The target is a nucleoside 2-deoxyribosyltransferase from Bacillota: MLKINLGGTCGNSKWRNELIEKLNKKIEYRNPVVKNGTWKYNKTIKLKKENDMRECDYLVYVITPRQKGFSSIASAVDYSNKVPKKVIFCILKEYENEKFEGHQLESINYVEDIIKNNGGLILENLDQIAEFLNNKC

The starting binder is a 116-residue nanobody: EVKLVESGGGLVQPGGSLRLSCAASGSILSYLLMGWYRQTPGKQRDLVADITSVGVPFYGDSVKGRFTISRDNTKNTVYLQMNSLKPEDTAVYYCYGFSTAGKSYWGQGTQVTVSS

Computed backbone of the complex, before any changes:
């Protein structure tokens, strides 16, 4: 069945739960970090990530204003070059009573443009992600 | 109401060529992604090719090198040039579009038959 990776903003951001509630139950999903704040980079996690990226049909990246780390951004850009057809990138510009603005907004929009020009799919909200993926089942 | 209208299907001999067209009709919509799927009886629809709004194409492994997808954004029309056709390319070909409004659309399908 359809396999997806749920990359993107970690922390106290609840976007994964909201998206999963909208997804068809036939969709298998991988969550690279289950607990917020416990993610650590090491060789074992790197190898699992690379395997998940090969096995998934889509690499979903959702970025919210609570984004603190850089690895999801780098990963999205990297995979948009390597396997652009798999990449779905979605900036939630306002979410959880926070918003991107100023230089931060300009920077994330630039990232979005890079991914788009590489051939990644740019979506605007979780409903669009669910509509797209559910229609693929 | 938006409809995706396929044309260009038919019967062709092995080694032959066909060109499929898919145009949006009704209201004019922009599409983030347009493309083609195909289906044989009893099987799921398989992605043949798609193309993003900025013109980046993707091809399924079985058609890479033989099929070419292209897009006219001013007409919201996608084309599939199918060369070196094989009997295993026989299927119903469906146009697919994902609009800027976040909606999926499917055409009614056009039959392609590759047979001696």
């Amino acid at each position: 069945m359809l396999k997806i990776n749920l990359g993107g903003t970690c922390g106290n951001s609840k976007w994964r739960n909201e998206l999963i509630e909208k997804l068809n139950k036939k969709i298998e999903y991988r969550n690279p970090v289950v607990k917020n704040g416990t993610w650590k980079y090491n060789k074992t996690i790197k190898l699992k990530k690379e395997n998940d990226m090969r096995e998934c049909d889509y690499l979903v990246y959702v970025i919210t204003p609570r984004q603190k780390g850089f690895s999801s951004i780098a990963s999205a850009v990297d995979y948009s070059n390597k396997v652009p057809k798999k990449v779905i990138f979605c900036i939630l510009k306002e979410y959880e009573n926070e918003k991107f603005e100023g230089h931060q907004l300009e920077s994330i929009n630039y990232v979005e443009d890079i991914i788009k020009n590489n051939g990644g799919l740019i979506l605007e909200n979780l409903d669009q992600i669910a509509e797209f993926l559910n229609n693929k089942c | 109401e938006v409809k995706l209208v396929e044309s260009g299907g038919g019967l062709v001999q092995p080694g032959g060529s066909l060109r499929l067209s898919c145009a949006a009709s009704g209201s004019i919509l922009s599409y983030l992604l347009m493309g083609w799927y195909r289906q044989t009886p009893g099987k799921q629809r398989d992605l043949v090719a798609d193309i993003t709004s900025v013109g980046v194409p993707f091809y399924g492994d079985s058609v890479k090198g033989r099929f070419t997808i292209s897009r006219d954004n001013t007409k919201n029309t996608v084309y599939l040039q199918m060369n070196s056709l094989k009997p295993e390319d026989t299927a119903v070909y469906y146009c697919y579009g994902f609009s800027t409004a976040g909606k999926s659309y499917w055409g009614q399908g056009t039959q392609v038959t590759v047979s001696s």

The site combines a hydrophobic patch (target Leu121, Leu123 and Phe132) with the polar helix residues Glu131, Asn135 and Lys136, and extends to Lys116, Gly119 and Lys85. All three CDR loops of the nanobody take part, as do its framework residues Tyr37 and Trp106. Numbering is sequential along each chain and follows no antibody scheme. Every structure and effect on binding described here is a model's prediction, presumably a fair guess, and none has been measured. Each variant is compared with the reference, the best design up to that point.

## Variant 1: position 96

With phenylalanine in place of Tyr96 in CDR3, predicted affinity decreases. The tyrosine rests against target Lys136, and the phenylalanine keeps that contact while adding one with Phe132. The contacts do not explain why removing the hydroxyl is unfavorable. The starting design remains the reference.

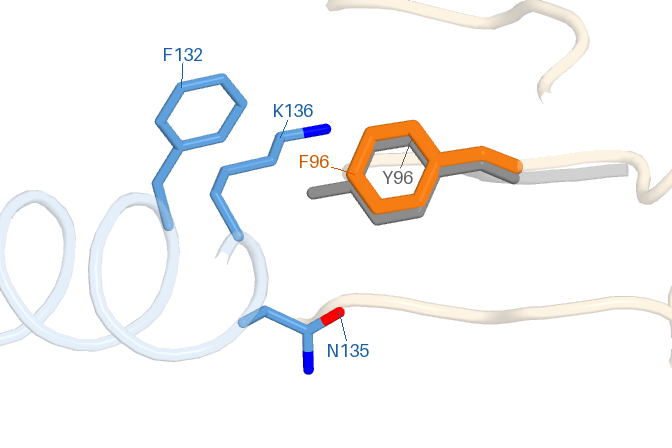
Phenylalanine (orange) in place of Tyr96 (gray), with target Phe132, Asn135 and Lys136 (blue). In every panel, a dashed line is a polar contact in that particular model; the discussion ignores those that don't recur across predictions.

## Variant 2: position 33

Phenylalanine in place of Leu33 in CDR1 ranks far lower and is dropped. Leucine makes a nonpolar contact with target Phe132, whereas the mutant cannot be placed reliably on the target. The larger, rigid ring probably does not fit the available space.

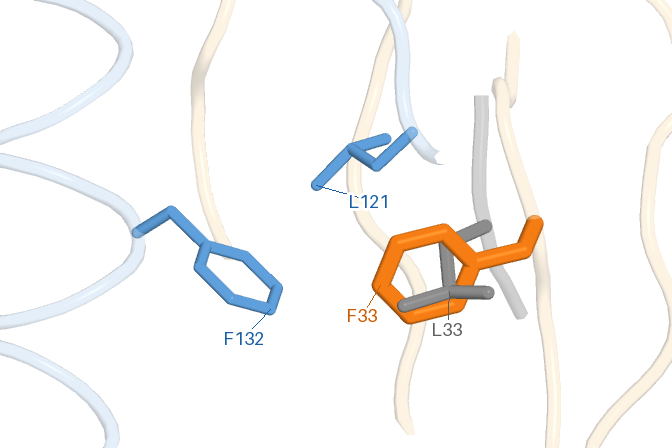
Phenylalanine in place of Leu33, with target Leu121 and Phe132.

## Variant 3: positions 53 and 96

Aspartate in place of Ser53 in CDR2, together with phenylalanine in place of Tyr96, is expected to enhance affinity. Serine only grazes target Lys116, but the aspartate carboxylate forms a salt bridge with it. Phe96 again touches target Phe132 and Lys136. Since that mutation ranks lower on its own, the gain most likely comes from the new charge pair. Both mutations pass into the new reference.

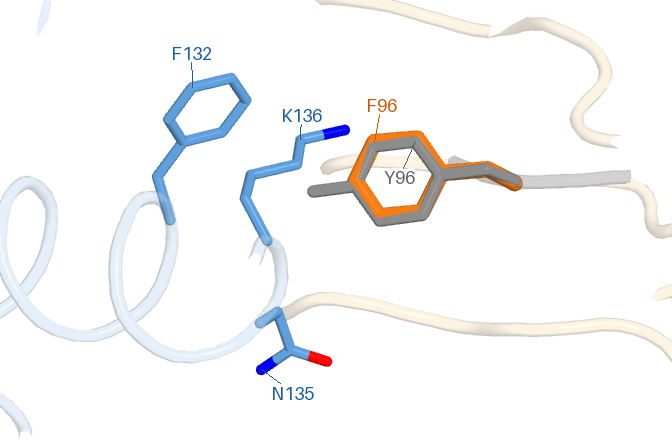
Phenylalanine in place of Tyr96, with target Phe132, Asn135 and Lys136.

## Variant 4: position 33

The modelled interaction gets weaker with glutamine in place of Leu33, so leucine stays. Both side chains lie against target Phe132, but a polar amide is presumably a poorer partner for that ring. Taken with the phenylalanine variant, this suggests a position that needs both hydrophobicity and moderate size.

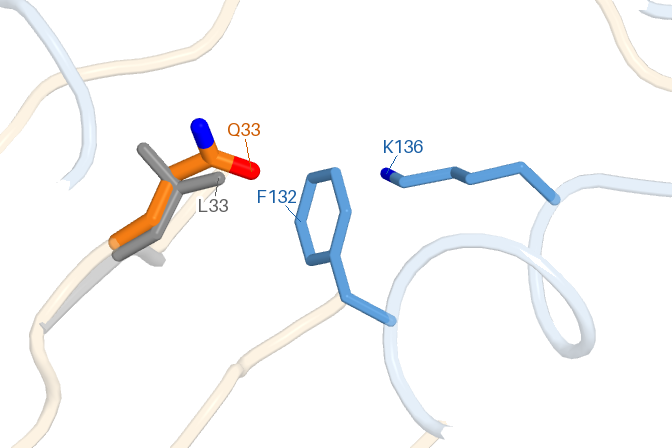
Glutamine in place of Leu33, with target Phe132 and Lys136.

## Variant 5: positions 32 and 96

Isoleucine in place of Leu32 in CDR1 and glycine in place of Phe96 decrease predicted affinity sharply. Isoleucine preserves the contact with target Leu121, while glycine has no side chain to reach Phe132 and Lys136.

The changes spread further. Binder Thr52 leaves target Gly119, Trp106 loses its hydrogen bond to target Asn135, and Ser104 trades its backbone hydrogen bond to target Glu131 for a hydrogen bond to Asn135. Loss of the ring at 96 is a plausible cause, but neither mutation is tested alone, and neither is kept.

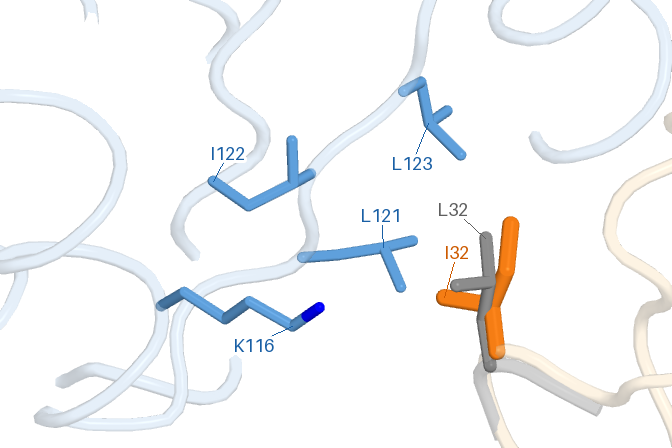
Isoleucine in place of Leu32, with target Lys116, Leu121, Ile122 and Leu123.

## Variant 6: positions 32 and 100

A variant with phenylalanine in place of both Leu32 and the CDR3 residue Thr100 ranks far below the reference and is set aside. Leu32 normally sits against target Leu121, and Thr100 only brushes target Gln128. With the two rings, no dependable binding arrangement emerges. Added bulk may be responsible, at either position or both.

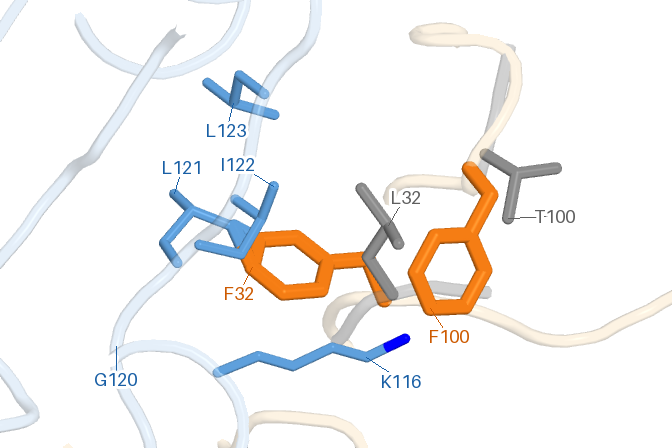
Phenylalanine in place of Leu32 and Thr100, with target Lys116 and Gly120 through Leu123.

## Variant 7: position 104

Predicted affinity increases with glycine in place of Ser104 in CDR3. The hydrogen bond to target Glu131 survives because it uses the binder's backbone. The serine's contact with target Asn135 disappears, and binder Phe96 now meets that asparagine. Removing the side chain may let this stretch settle more closely against the helix. Gly104 joins the reference.

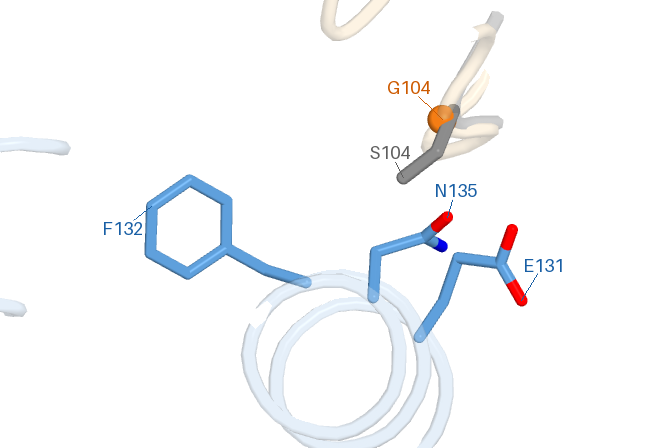
Glycine in place of Ser104, with target Glu131, Phe132 and Asn135.

## Variant 8: positions 53 and 98

Serine in place of Asp53, combined with glutamine in place of Phe98 in CDR3, is expected to reduce affinity greatly. The mutations remove both the salt bridge to target Lys116 and a ring that spans target Leu123, Glu131 and Phe132, and the binder's placement becomes uncertain. Either loss could matter, and their shares cannot be separated. The reference is unchanged.

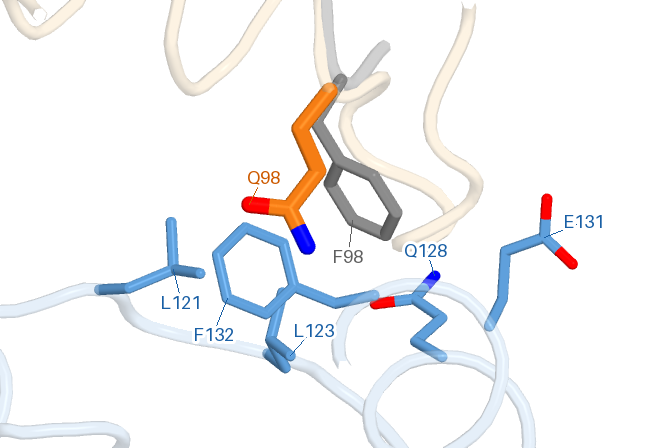
Glutamine in place of Phe98, laid onto the reference pose, with target Leu121, Leu123, Gln128, Glu131 and Phe132.

## Variant 9: position 50

With tryptophan in place of Asp50 in CDR2, the modelled interaction gets much weaker. Aspartate has no lasting contact with the target. The indole reaches target Phe132, but the binder shifts its position, which suggests that making room for the ring disturbs a better overall fit. The mutation is discarded.

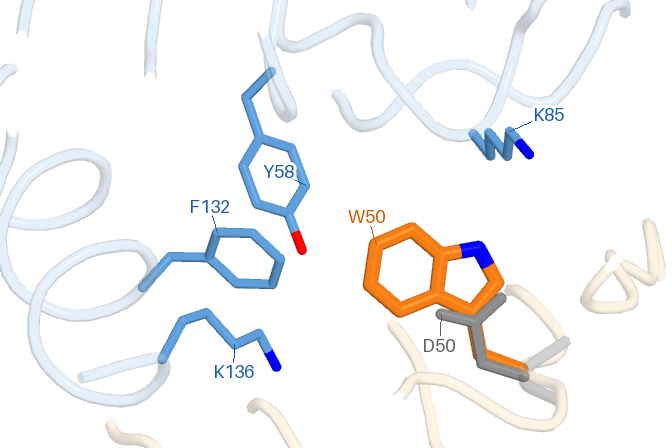
Tryptophan in place of Asp50, with target Tyr58, Lys85, Phe132 and Lys136.

## Variant 10: positions 98 and 103

Methionine in place of Phe98 and tyrosine in place of Lys103, both in CDR3, bring a large decrease in predicted affinity. In the reference, Phe98 covers part of the hydrophobic patch and Lys103 makes only glancing contact with target Glu131. The variant has no well-defined binding mode and is not retained. Flexible methionine may be a poor substitute for a flat ring, though losing a positive charge near the glutamate could also contribute.

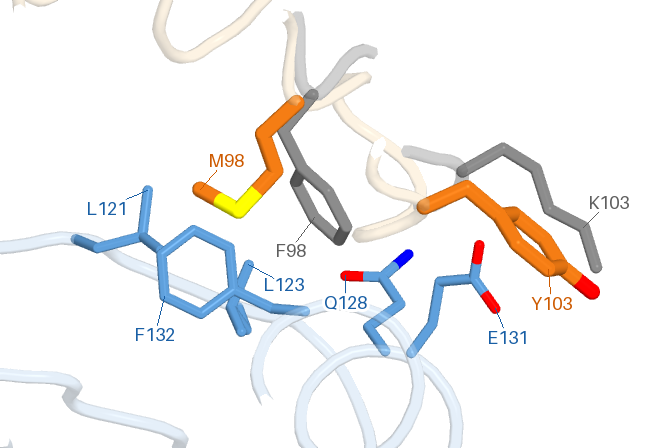
Methionine in place of Phe98 and tyrosine in place of Lys103, laid onto the reference pose, with target Leu123, Gln128, Glu131 and Phe132.

## Variant 11: position 50

Glutamate in place of Asp50 ranks higher. It forms a salt bridge with target Lys136, where aspartate has no stable partner, so the extra methylene apparently brings the same charge within reach. Binder Phe58 also gains contacts with target Pro84 and Gly119, and binder Phe96 regains its contact with target Phe132. This variant becomes the reference.

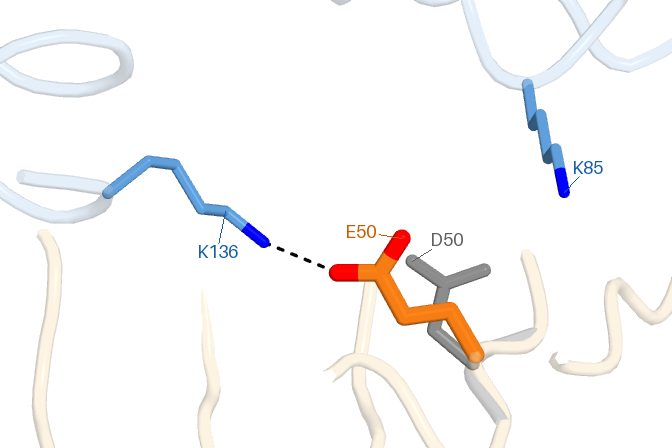
Glutamate in place of Asp50, with target Lys85 and Lys136.

## Variant 12: position 50

Threonine in place of Glu50 is expected to reduce affinity severely, so glutamate stays. Short, neutral threonine cannot form the salt bridge to target Lys136, and the complex is no longer predicted with confidence. Aspartate also lacks the bridge yet supports a defined complex, so negative charge here may help even without direct pairing.

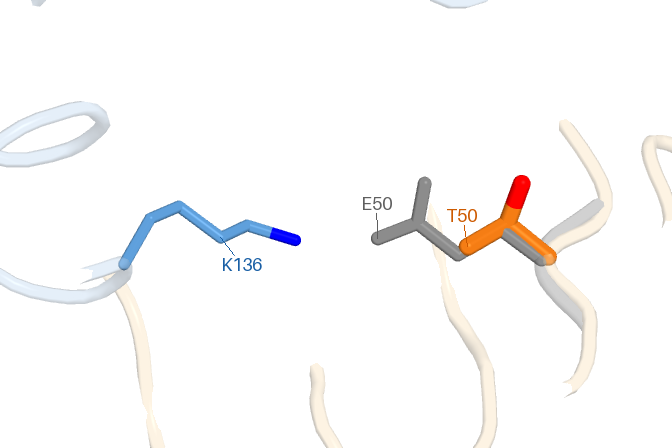
Threonine in place of Glu50, laid onto the reference pose, with target Lys136.

## Variant 13: positions 59 and 98

Asparagine in place of Tyr59 in CDR2 and aspartate in place of Phe98 make the modelled interaction far weaker. Tyr59 scarcely reaches target Lys85, whereas Phe98 lies on Leu123, Glu131 and Phe132. The variant finds no convincing placement and is dropped. Burying a carboxylate beside nonpolar residues and a glutamate is probably costly, although a role for position 59 cannot be excluded.

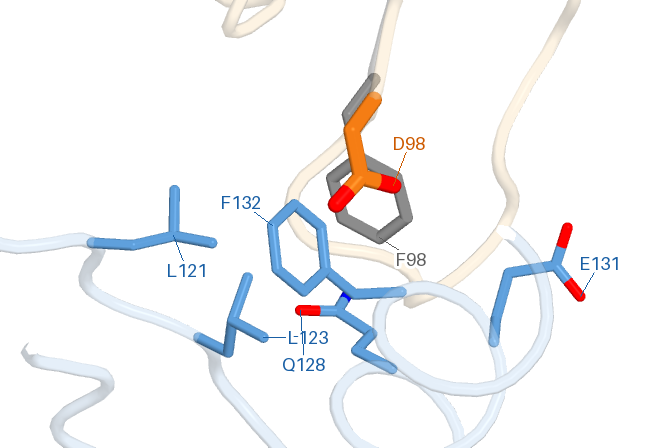
Aspartate in place of Phe98, laid onto the reference pose, with target Leu121, Leu123, Glu131 and Phe132.

## Variant 14: positions 98 and 104

With tryptophan in place of Phe98 and isoleucine in place of Gly104, the design ranks far lower. Both original residues meet target Glu131, one through its ring and the other through its backbone. Enlarging them together may crowd the helix, but the predicted complex is too uncertain to show this. Neither mutation is carried forward.

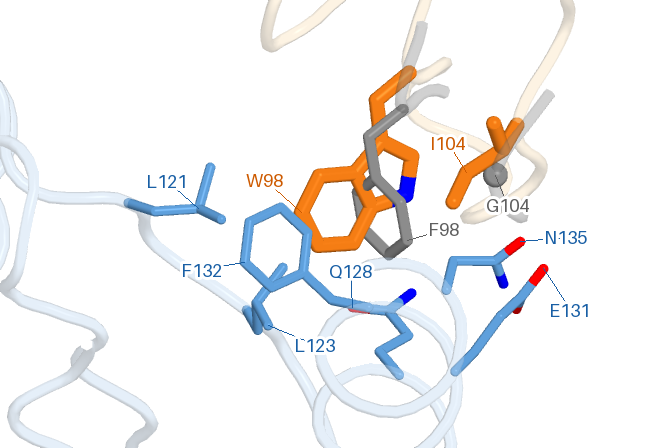
Tryptophan in place of Phe98 and isoleucine in place of Gly104, with target Leu123, Glu131, Phe132 and Asn135.

## Variant 15: position 56

Isoleucine in place of Val56 in CDR2 leaves predicted affinity essentially unchanged. Both branched side chains rest on target Asn118 and Gly119, and the extra carbon finds no new partner. The reference keeps valine.

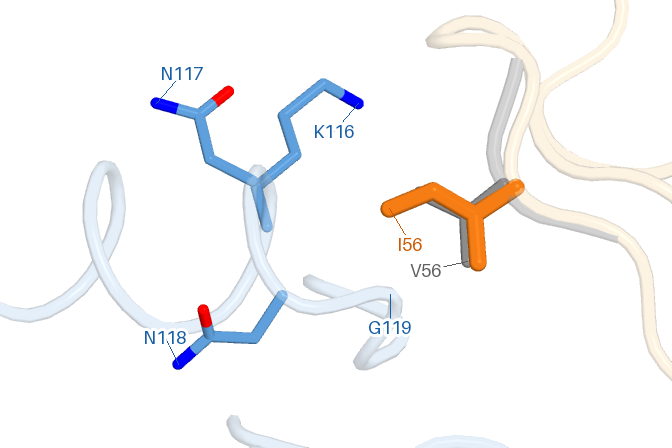
Isoleucine in place of Val56, with target Lys116, Asn117, Asn118 and Gly119.

## The resulting design

The best design overall is variant 11: EVKLVESGGGLVQPGGSLRLSCAASGSILSYLLMGWYRQTPGKQRDLVAEITDVGVPFYGDSVKGRFTISRDNTKNTVYLQMNSLKPEDTAVYYCFGFSTAGKGYWGQGTQVTVSS

It differs from the start by Glu50, Asp53, Phe96 and Gly104, ranks far higher, and has a confidently predicted interface.

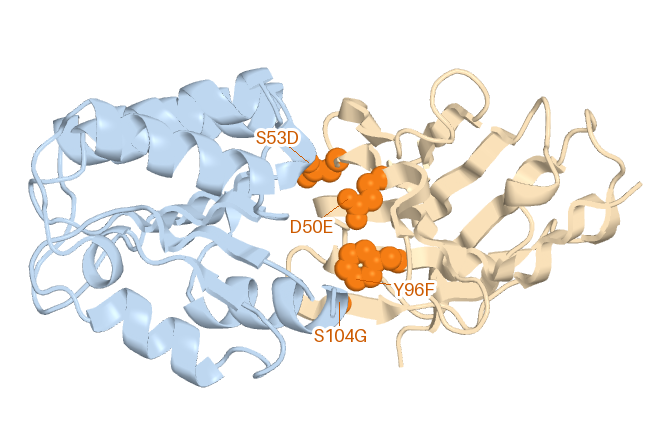
The final complex, with the target pale blue, the binder pale orange and the side chains that differ from the start as orange spheres.

The predictions favor a binder with a closely fitted hydrophobic center: Leu32 on target Leu121, Leu33 on target Phe132, and Phe98 across target Leu123, Glu131 and Phe132. Every variant that replaces Leu32 or Phe98 ranks far lower, though each also carries a second mutation. An aromatic ring at binder position 96 appears useful, without evidence that phenylalanine is superior to tyrosine.

Around this center, the predictions favor acidic side chains that reach the target's lysines, Asp53 for Lys116 and the longer Glu50 for Lys136. Glycine suits binder position 104, where the backbone supplies the hydrogen bond. Binder Tyr37 and Trp106 hydrogen-bond to target Lys136 and Asn135, and Thr52, Val54 and Phe58 add packing, though none of these is varied. Position 56 accepts valine or isoleucine. The changes to avoid are large rings at 33 or 50, a polar side chain at 33, loss of the charge at 50 and, less certainly, any departure from phenylalanine at 98.